User: The target is the 16S rRNA (guanine(966)-N(2))-methyltransferase RsmD from the FCB group.

Target sequence: MARNPQLDATNPNRDTFLSKSTPTQGLAVRIVTGTYRGRQIPSGQRLRQIRLTSTRLKEAVFSMLGPNLKGRTFLDLCAGSGQMGLEALSRGASVELNEPDHRRRRQIRSLLYQWRAGVAGLHSVKAQHLIPQLVAAGRRFDIVYVDPPYHARYCGAPLLLGLIEALGGSPLFNDEGLLFVQHQIDLDVPEQSGHLALTQQRTYGNTTLSIYRHLIP

Starting minibinder: MSYQYYIPDLDLRDYVELAVKYHKDNGLKPTLESVLEILKEMIPNFYQHKETAEKFVKEELAK

Co-folded model of the target and the binder:
Amino acid sequence: MARNPQLDATNPNRDTFLSKSTPTQGLAVRIVTGTYRGRQIPSGQRLRQIRLTSTRLKEAVFSMLGPNLKGRTFLDLCAGSGQMGLEALSRGASVELNEPDHRRRRQIRSLLYQWRAGVAGLHSVKAQHLIPQLVAAGRRFDIVYVDPPYHARYCGAPLLLGLIEALGGSPLFNDEGLLFVQHQIDLDVPEQSGHLALTQQRTYGNTTLSIYRHLIP
Amino acid sequence: MSYQYYIPDLDLRDYVELAVKYHKDNGLKPTLESVLEILKEMIPNFYQHKETAEKFVKEELAK
């Protein structure tokens, strides 16, 4: 989720009066369904409205996908806290997560240890470089989720657009595969990219969820 | 085994910390050999990192 500087908590009036019995639970998101239901994931986001929007987006995605993802493969290409990929894992999916930031990967690894859980991959490279690596490894996915940092750019354009182009031109999708793209409401995404066709958009506050389906030529 | 699943040195250190924590959580004495056995289970391409893992385990156990 991209940070909005006007909403960023710049100073100290957060939680200084907090009771010891509930230290930071308001800064975490919870797994909603499946094996790890109720487990907490530290969000790192201090702005409540941004956390609430992220929760609504996760609920929308997984309402569309359903409570049981056993047998499905899920790629969380820009994992952040891991909340999307870890929700999919809880619902039984085979999950690969990618996050270039070591501190975020360390947190994800710690959660997996605490949950006695594992993923098929926890990758550490920039998203645009992971795509060709997964292609070379023969990977295919039923579901790909993409939420790069709002400010991220690649070759003079928003990174997100480059990722859609690379995914659309790739063999990474199984038949009937879905691409979920989370972006600011003001960003225009293409109606088609290679083998991907835009089929739905849903808006939650200032964030749009765009859904592509894999076309079979 | 494919080399595409690369593990940076910082991530390898995190795995070593967790493997040592596993011993403490279960009342076991961590040794170089026992920690490496846990790492084999945690890391799909462990053998490609074995020498570096041995170094990091020795450093961790010296603390």
């Amino acid at each position: 989720m991209a940070r909005n500087p006007q909403l960023d908590a710049t100073n100290p009036n957060r939680d200084t009066f907090l009771s010891k019995s509930t230290p930071t639970q308001g800064l975490a998101v919870r797994i909603v369904t499946g094996t790890y239901r109720g487990r907490q994931i530290p969000s790192g986001q201090r702005l409540r409205q941004i956390r609430l929007t992220s929760t609504r987006l996760k609920e929308a995605v997984f309402s569309m996908l359903g409570p049981n993802l056993k047998g499905r493969t899920f790629l969380d290409l820009c994992a952040g806290s891991g909340q999307m990929g870890l929700e999919a894992l809880s619902r039984g999916a085979s999950v690969e997560l990618n996050e270039p930031d070591h501190r975020r990967r360390r947190q994800i690894r710690s959660l997996l240890y605490q949950w006695r859980a594992g993923v098929a991959g926890l990758h550490s490279v920039k998203a645009q470089h992971l795509i060709p690596q997964l292609v070379a490894a023969g990977r295919r996915f039923d579901i790909v989720y993409v939420d790069p940092p709002y400010h991220a750019r690649y070759c003079g354009a928003p990174l997100l657009l480059g990722l859609i182009e690379a995914l659309g031109g790739s063999p990474l999708f199984n038949d009937e595969g879905l691409l979920f793209v989370q972006h600011q409401i003001d960003l225009d995404v293409p109606e088609q990219s290679g083998h991907l066709a835009l089929t739905q958009q849903r808006t939650y506050g200032n964030t749009t969820l765009s859904i592509y389906r894999h076309l079979i030529p | 085994m494919s080399y595409q699943y690369y593990i940076p040195d910082l991530d390898l250190r995190d795995y070593v910390e967790l493997a040592v924590k596993y011993h403490k959580d279960n009342g076991l004495k961590p040794t170089l050999e026992s920690v490496l056995e846990i790492l084999k289970e945690m890391i799909p391409n462990f053998y490609q990192h074995k020498e570096t893992a041995e170094k990091f385990v020795k450093e961790e156990l010296a603390k």

Expert: Every structure and outcome here is computed, and none rests on a binding measurement.

User: Do you expect D25I to push the binder's affinity up or down?

Expert: Down, and sharply, in the prediction. D25, in the binder's first helix, hydrogen bonds to the target's Y113. Isoleucine's side chain cannot make that bond, which may be why the mutant has no reliable modelled placement.

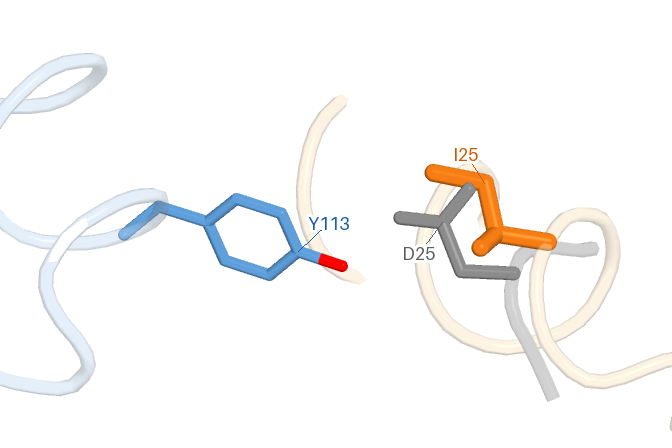
D25I is overlaid on the earlier pose near Y113, with the old side chain gray, the new one orange and target residues blue. In every panel, a dashed line is a polar contact in that particular model; the description keeps to bonds found in a majority of the models.

User: Good or bad for binding: L10T?

Expert: Neither, as modelled. L10, in the same helix, rests against the target's H102. The smaller threonine keeps that contact, although the binder shifts, so leucine's full bulk seems unnecessary. The starting sequence remains the working design.

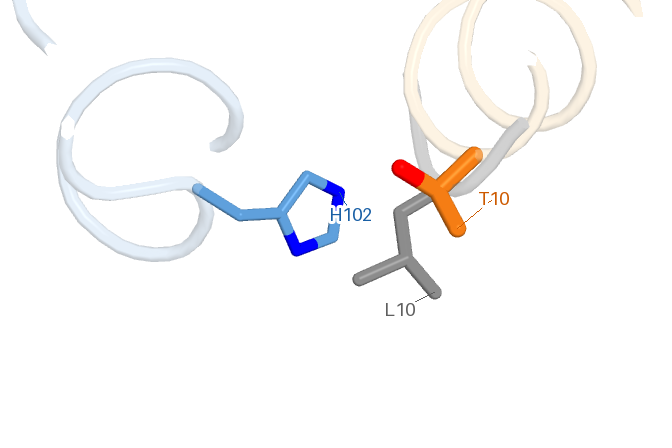
L10T is shown beside the target's H102.

User: Does L10H match, exceed or fall short of the working design's binding?

Expert: It is predicted to fall short. Histidine still touches H102, and the binder's Y3 even gains a hydrogen bond to the target's H123. The contacts don't explain the decline, and L10 stays.

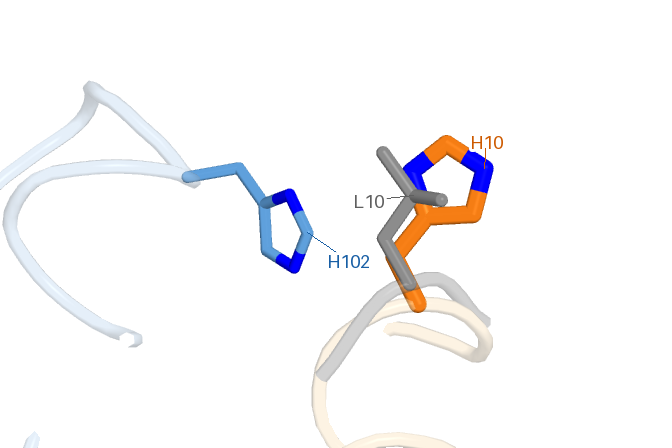
L10H is shown with the target's H102.

User: Could Y22R weaken the interaction?

Expert: Yes, it likely weakens it greatly. Y22, in the first helix, lies against the target's Y113, whereas the mutant finds no dependable pose. Arginine may be a poor substitute for the aromatic ring, particularly with the target's positive R116 nearby.

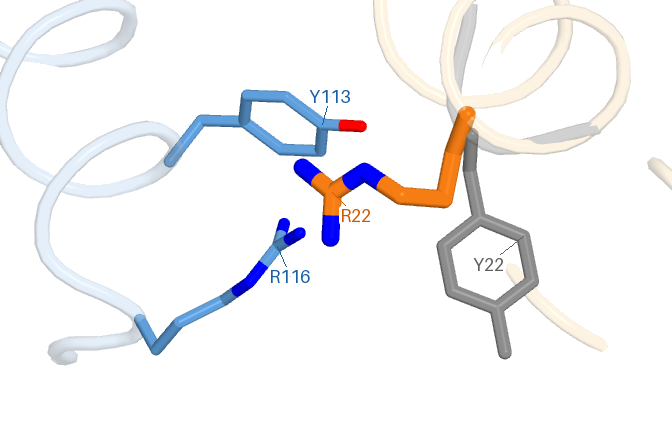
Y22R is laid onto the earlier pose near the target's Y113 and R116.

User: Tell me whether Y15W with D25Y leaves binding better or worse.

Expert: Far worse, by prediction. In the working design, Y15 leans on the target's R109 and D25 bonds to Y113. With larger rings at both helix positions, the binder's placement becomes uncertain. Crowding or loss of the acid could be responsible, but the two changes cannot be separated.

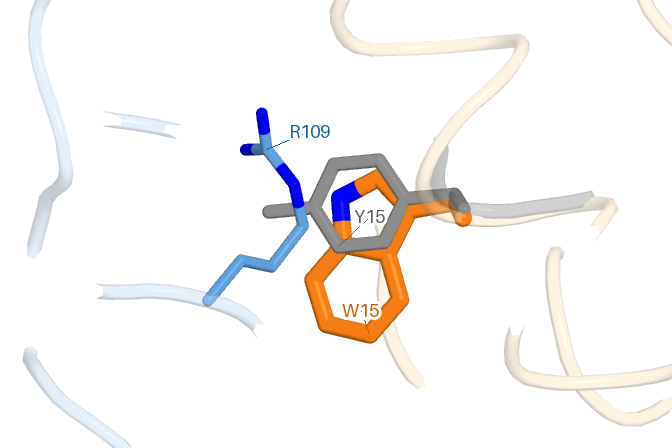
Y15W is overlaid on the earlier pose beside the target's R109.

User: How do Y6F and P8Y together affect affinity?

Expert: Predicted affinity drops steeply. Both sit in the binder's N-terminal loop, where Y6 only grazes the target's S124 and P8 sits against it. No trustworthy complex emerges. Trading a rigid proline for a bulky ring might disturb the loop, though the lost Y6 hydroxyl could also matter.

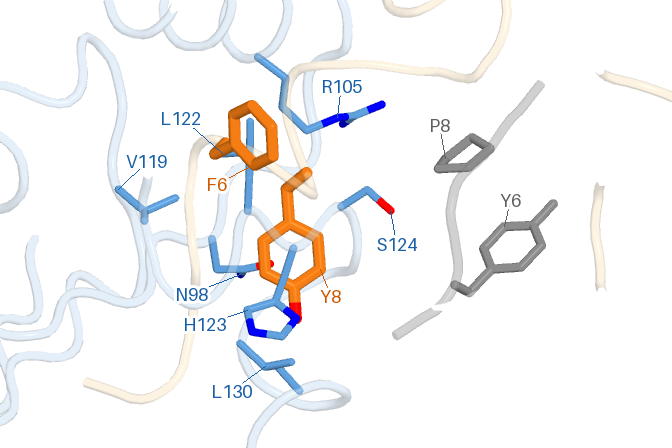
Y6F and P8Y are laid onto the earlier pose near target residues including L122, H123 and S124.

User: What's your view on D25L: affinity up or down?

Expert: Well down, according to the model, with no settled binding position. Leucine is close to aspartate in shape but cannot hydrogen bond to Y113. Together with D25I, this suggests that a greasy side chain cannot replace the acid.

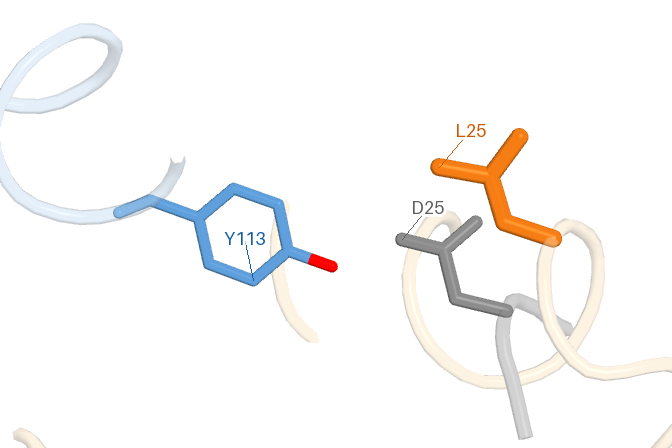
D25L is shown near the target's Y113.

User: Is Y15R good or bad for binding?

Expert: Very bad, in the prediction. The binder's Y15 ring lies along the target's R109, and the mutant cannot be placed with any certainty. Arginine would put one positive charge beside another, so repulsion may compound the loss of that ring.

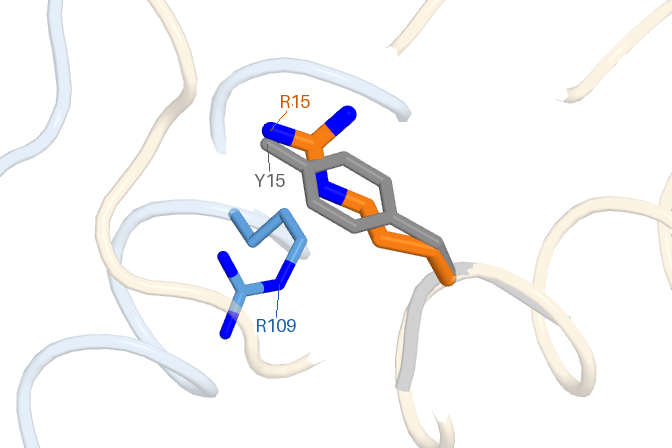
Y15R is overlaid on the earlier pose next to the target's R109.

User: Does L10E keep, exceed or fall below the working design's binding?

Expert: It is expected to exceed it. Glutamate preserves leucine's contact with H102 and adds a salt bridge to the target's R105. Neither threonine nor histidine offers a negative charge, so that pairing plausibly explains the gain. L10E joins the working design.

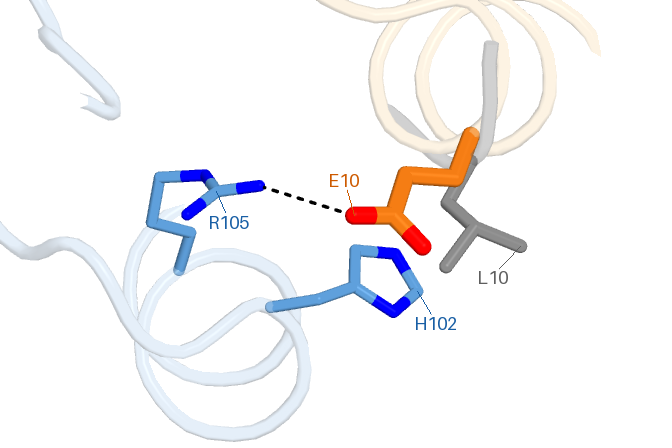
L10E is shown with the target's H102 and R105.

User: Might K21F weaken the interaction?

Expert: Yes, probably by a lot. K21, in the first helix, lies against the target's Y113, and with phenylalanine there is no convincing modelled pose. A rigid ring may fit poorly where a flexible, charged chain sits comfortably.

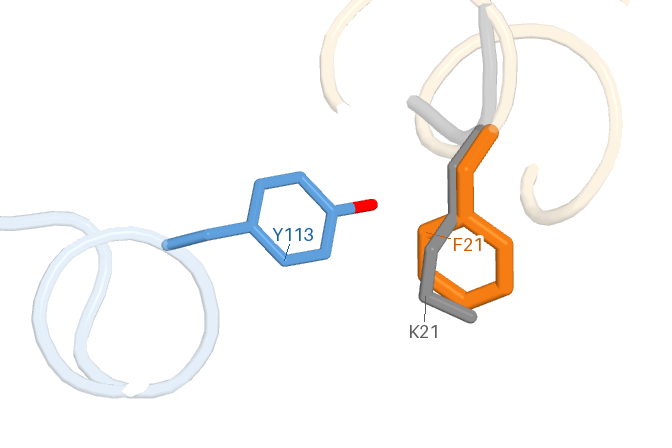
K21F is laid onto the earlier pose beside the target's Y113.

User: Is binding better or worse with L12W and D25E together?

Expert: Better, as computed. Position 12, in the first helix, has no lasting target contact as either leucine or tryptophan. E25 keeps the hydrogen bond D25 makes to Y113, on a longer acidic side chain. These contacts don't account for the gain, and neither change can be credited alone. Both enter the working design.

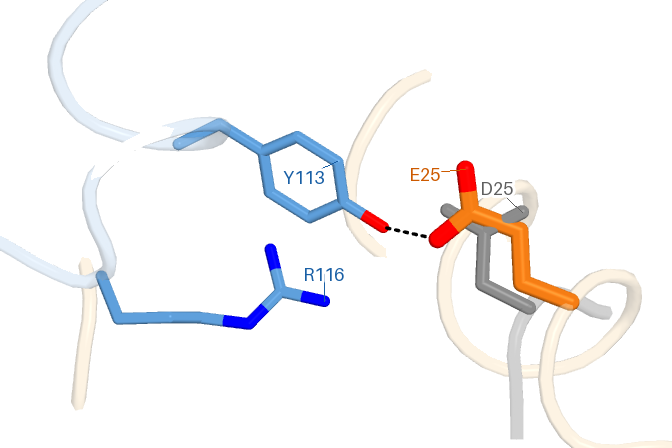
D25E is shown with the target's Y113 and R116.

User: Evaluate the effect of D14I on affinity.

Expert: Modelled affinity decreases greatly. The binder's D14 nestles against a target helix, hydrogen bonding to H102 and forming salt bridges with R106 and R109. Isoleucine can supply none of these bonds, which probably explains why the mutant has no reliable pose.

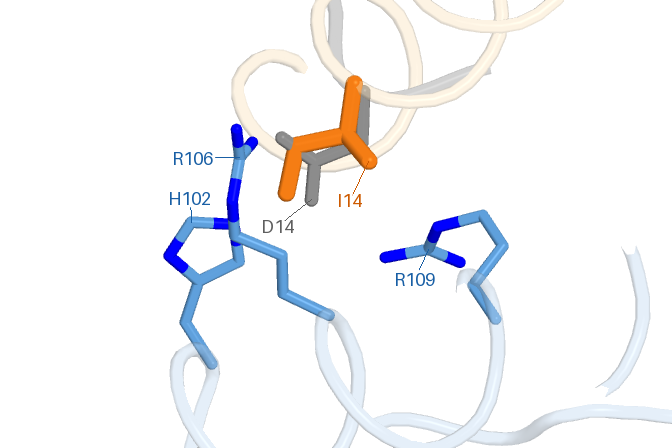
D14I is overlaid on the earlier pose among the target's H102, R106 and R109.

User: Would E25K move affinity up or down?

Expert: Far down, by prediction. E25 hydrogen bonds to Y113, but K25 holds no lasting contact with the target. The binder shifts, and its M42, in the second helix, comes against Y113. A positive charge near the target's R116 may be unwelcome, and only acids have fared well here.

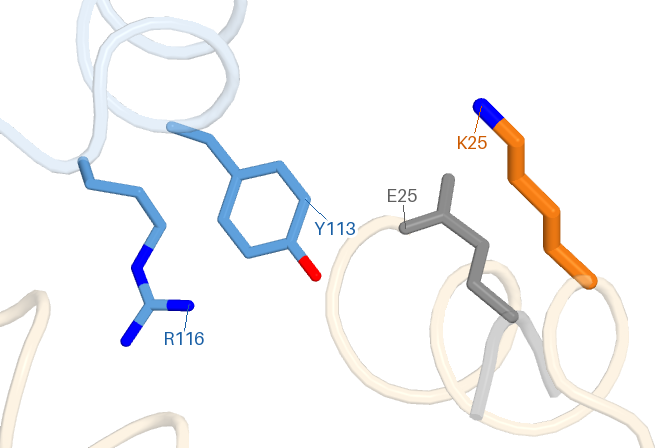
E25K is shown near the target's Y113 and R116.

User: Good or bad for binding: Y5D?

Expert: Neither, in the model. The binder's loop residue Y5 lies along the target strand at G121, L122 and H123, hydrogen bonding to the L122 backbone. Aspartate gives this up for a salt bridge with the target's R139, apparently an even trade. The working design keeps Y5.

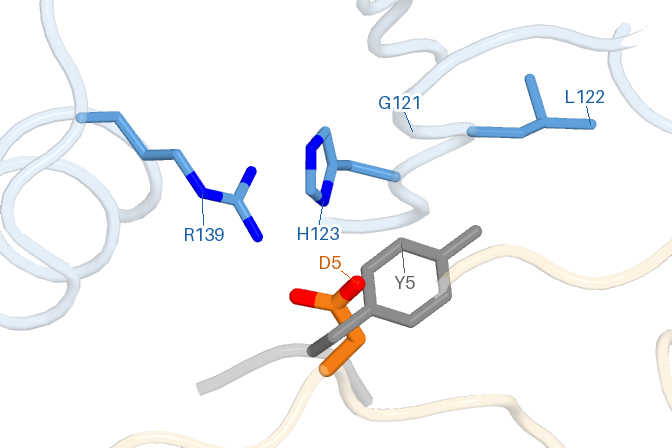
Y5D is shown with the target's G121, L122, H123 and R139.

User: Does R13E retain, exceed or fall short of the working design's binding?

Expert: It is predicted to retain it. Neither residue at this first-helix position engages the target consistently, which may be why reversing the charge matters little. The binder's Y3 gains a hydrogen bond to the target's Q133 without evident benefit, and R13 stays.

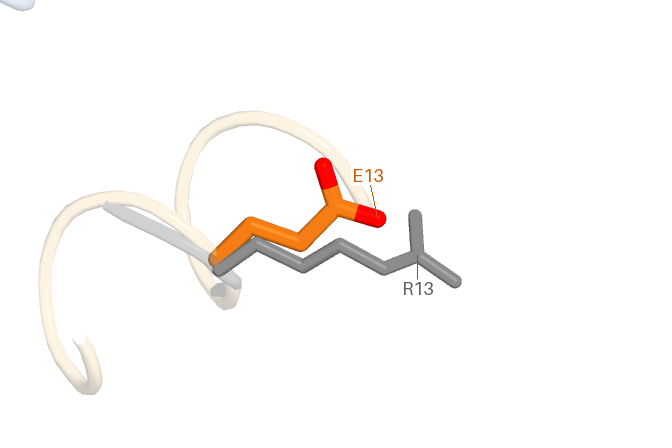
R13E is shown with the old binder laid onto the new pose and no target residue close enough to draw.

User: Could D11G weaken the interaction?

Expert: Yes, it likely weakens it severely. The binder's D11 forms salt bridges with the target's R105 and R109 and also presses against R109. The mutant's placement is doubtful, presumably because glycine removes both bridges. It may also loosen the first helix.

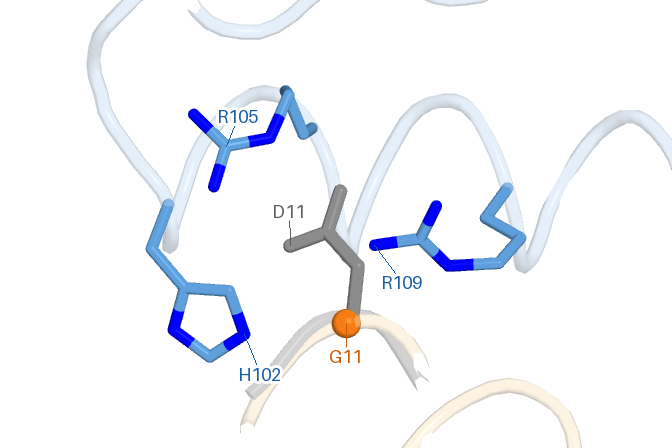
D11G is laid onto the earlier pose near the target's H102, R105 and R109.

User: Tell me whether Y5F leaves binding better or worse.

Expert: Better, in the prediction. Without the hydroxyl, the bond to the L122 backbone disappears and the binder shifts. The ring leaves G121 and L122, keeps H123, and meets the target's Q133, L134, A137 and R139, while the binder's Y3 reaches A136. This partly hydrophobic patch seems to suit a nonpolar ring. Y5F is carried forward.

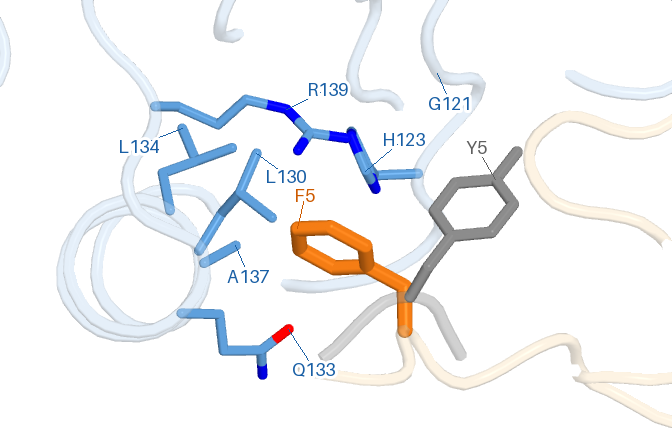
Y5F is shown among target residues including H123, Q133, L134, A137 and R139.

User: What effect does D11R have on affinity?

Expert: Computed affinity falls heavily, and no credible pose remains. Arginine replaces D11's attraction to R105 and R109 with likely repulsion. Since glycine also fares badly, the negative charge itself appears important. D11 stays.

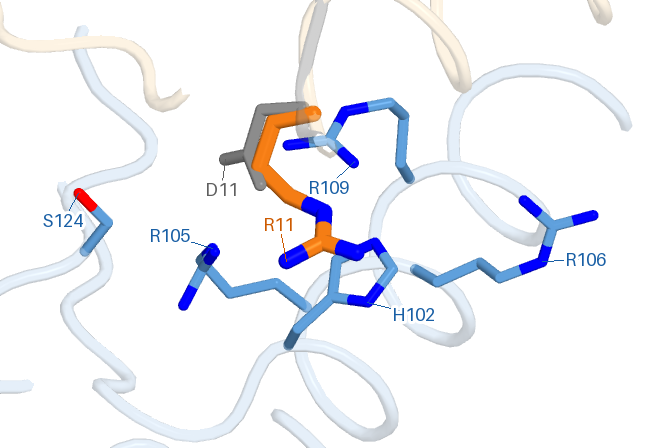
D11R is overlaid on the earlier pose near target residues including R105, R106 and R109.

User: Which design is best overall, and what does this target want from a binder?

Expert: The best carries Y5F, L10E, L12W and D25E. It is predicted to bind far better than the start, with a confidently modelled interface.

Final sequence: MSYQFYIPDEDWRDYVELAVKYHKENGLKPTLESVLEILKEMIPNFYQHKETAEKFVKEELAK

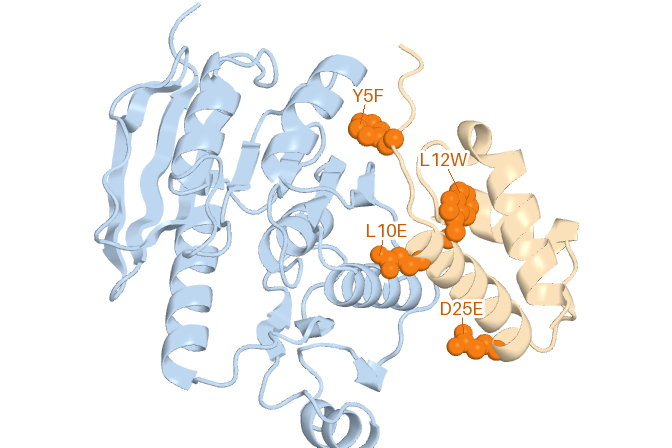
The final complex is shown with the target pale blue, the binder pale orange and the changed side chains as orange spheres.

The predictions favor acids along the binder's first helix, facing the target's arginines. E10 pairs with R105, D11 with R105 and R109, and D14 with R106 and R109 while bonding to H102. E17 also pairs with R106, though it is never varied.

Around the target's R109 and Y113, they favor keeping the binder's Y15, L18, K21 and Y22 for close packing, with L18 untested. Position 25 wants an acid that can hydrogen bond to Y113, and in the final model E25 also forms a salt bridge with R116.

In the binder's N-terminal loop, they favor phenylalanine at position 5 against the target's H123, L134 and A137, with Y3 alongside and P8 left against S124. The binder's positions 12 and 13 make no lasting contact and look more permissive.

The changes to avoid, by prediction, are positive charges at binder positions 11, 15, 22 and 25, loss of the acids at 11, 14 and 25, histidine at 10 and phenylalanine at 21.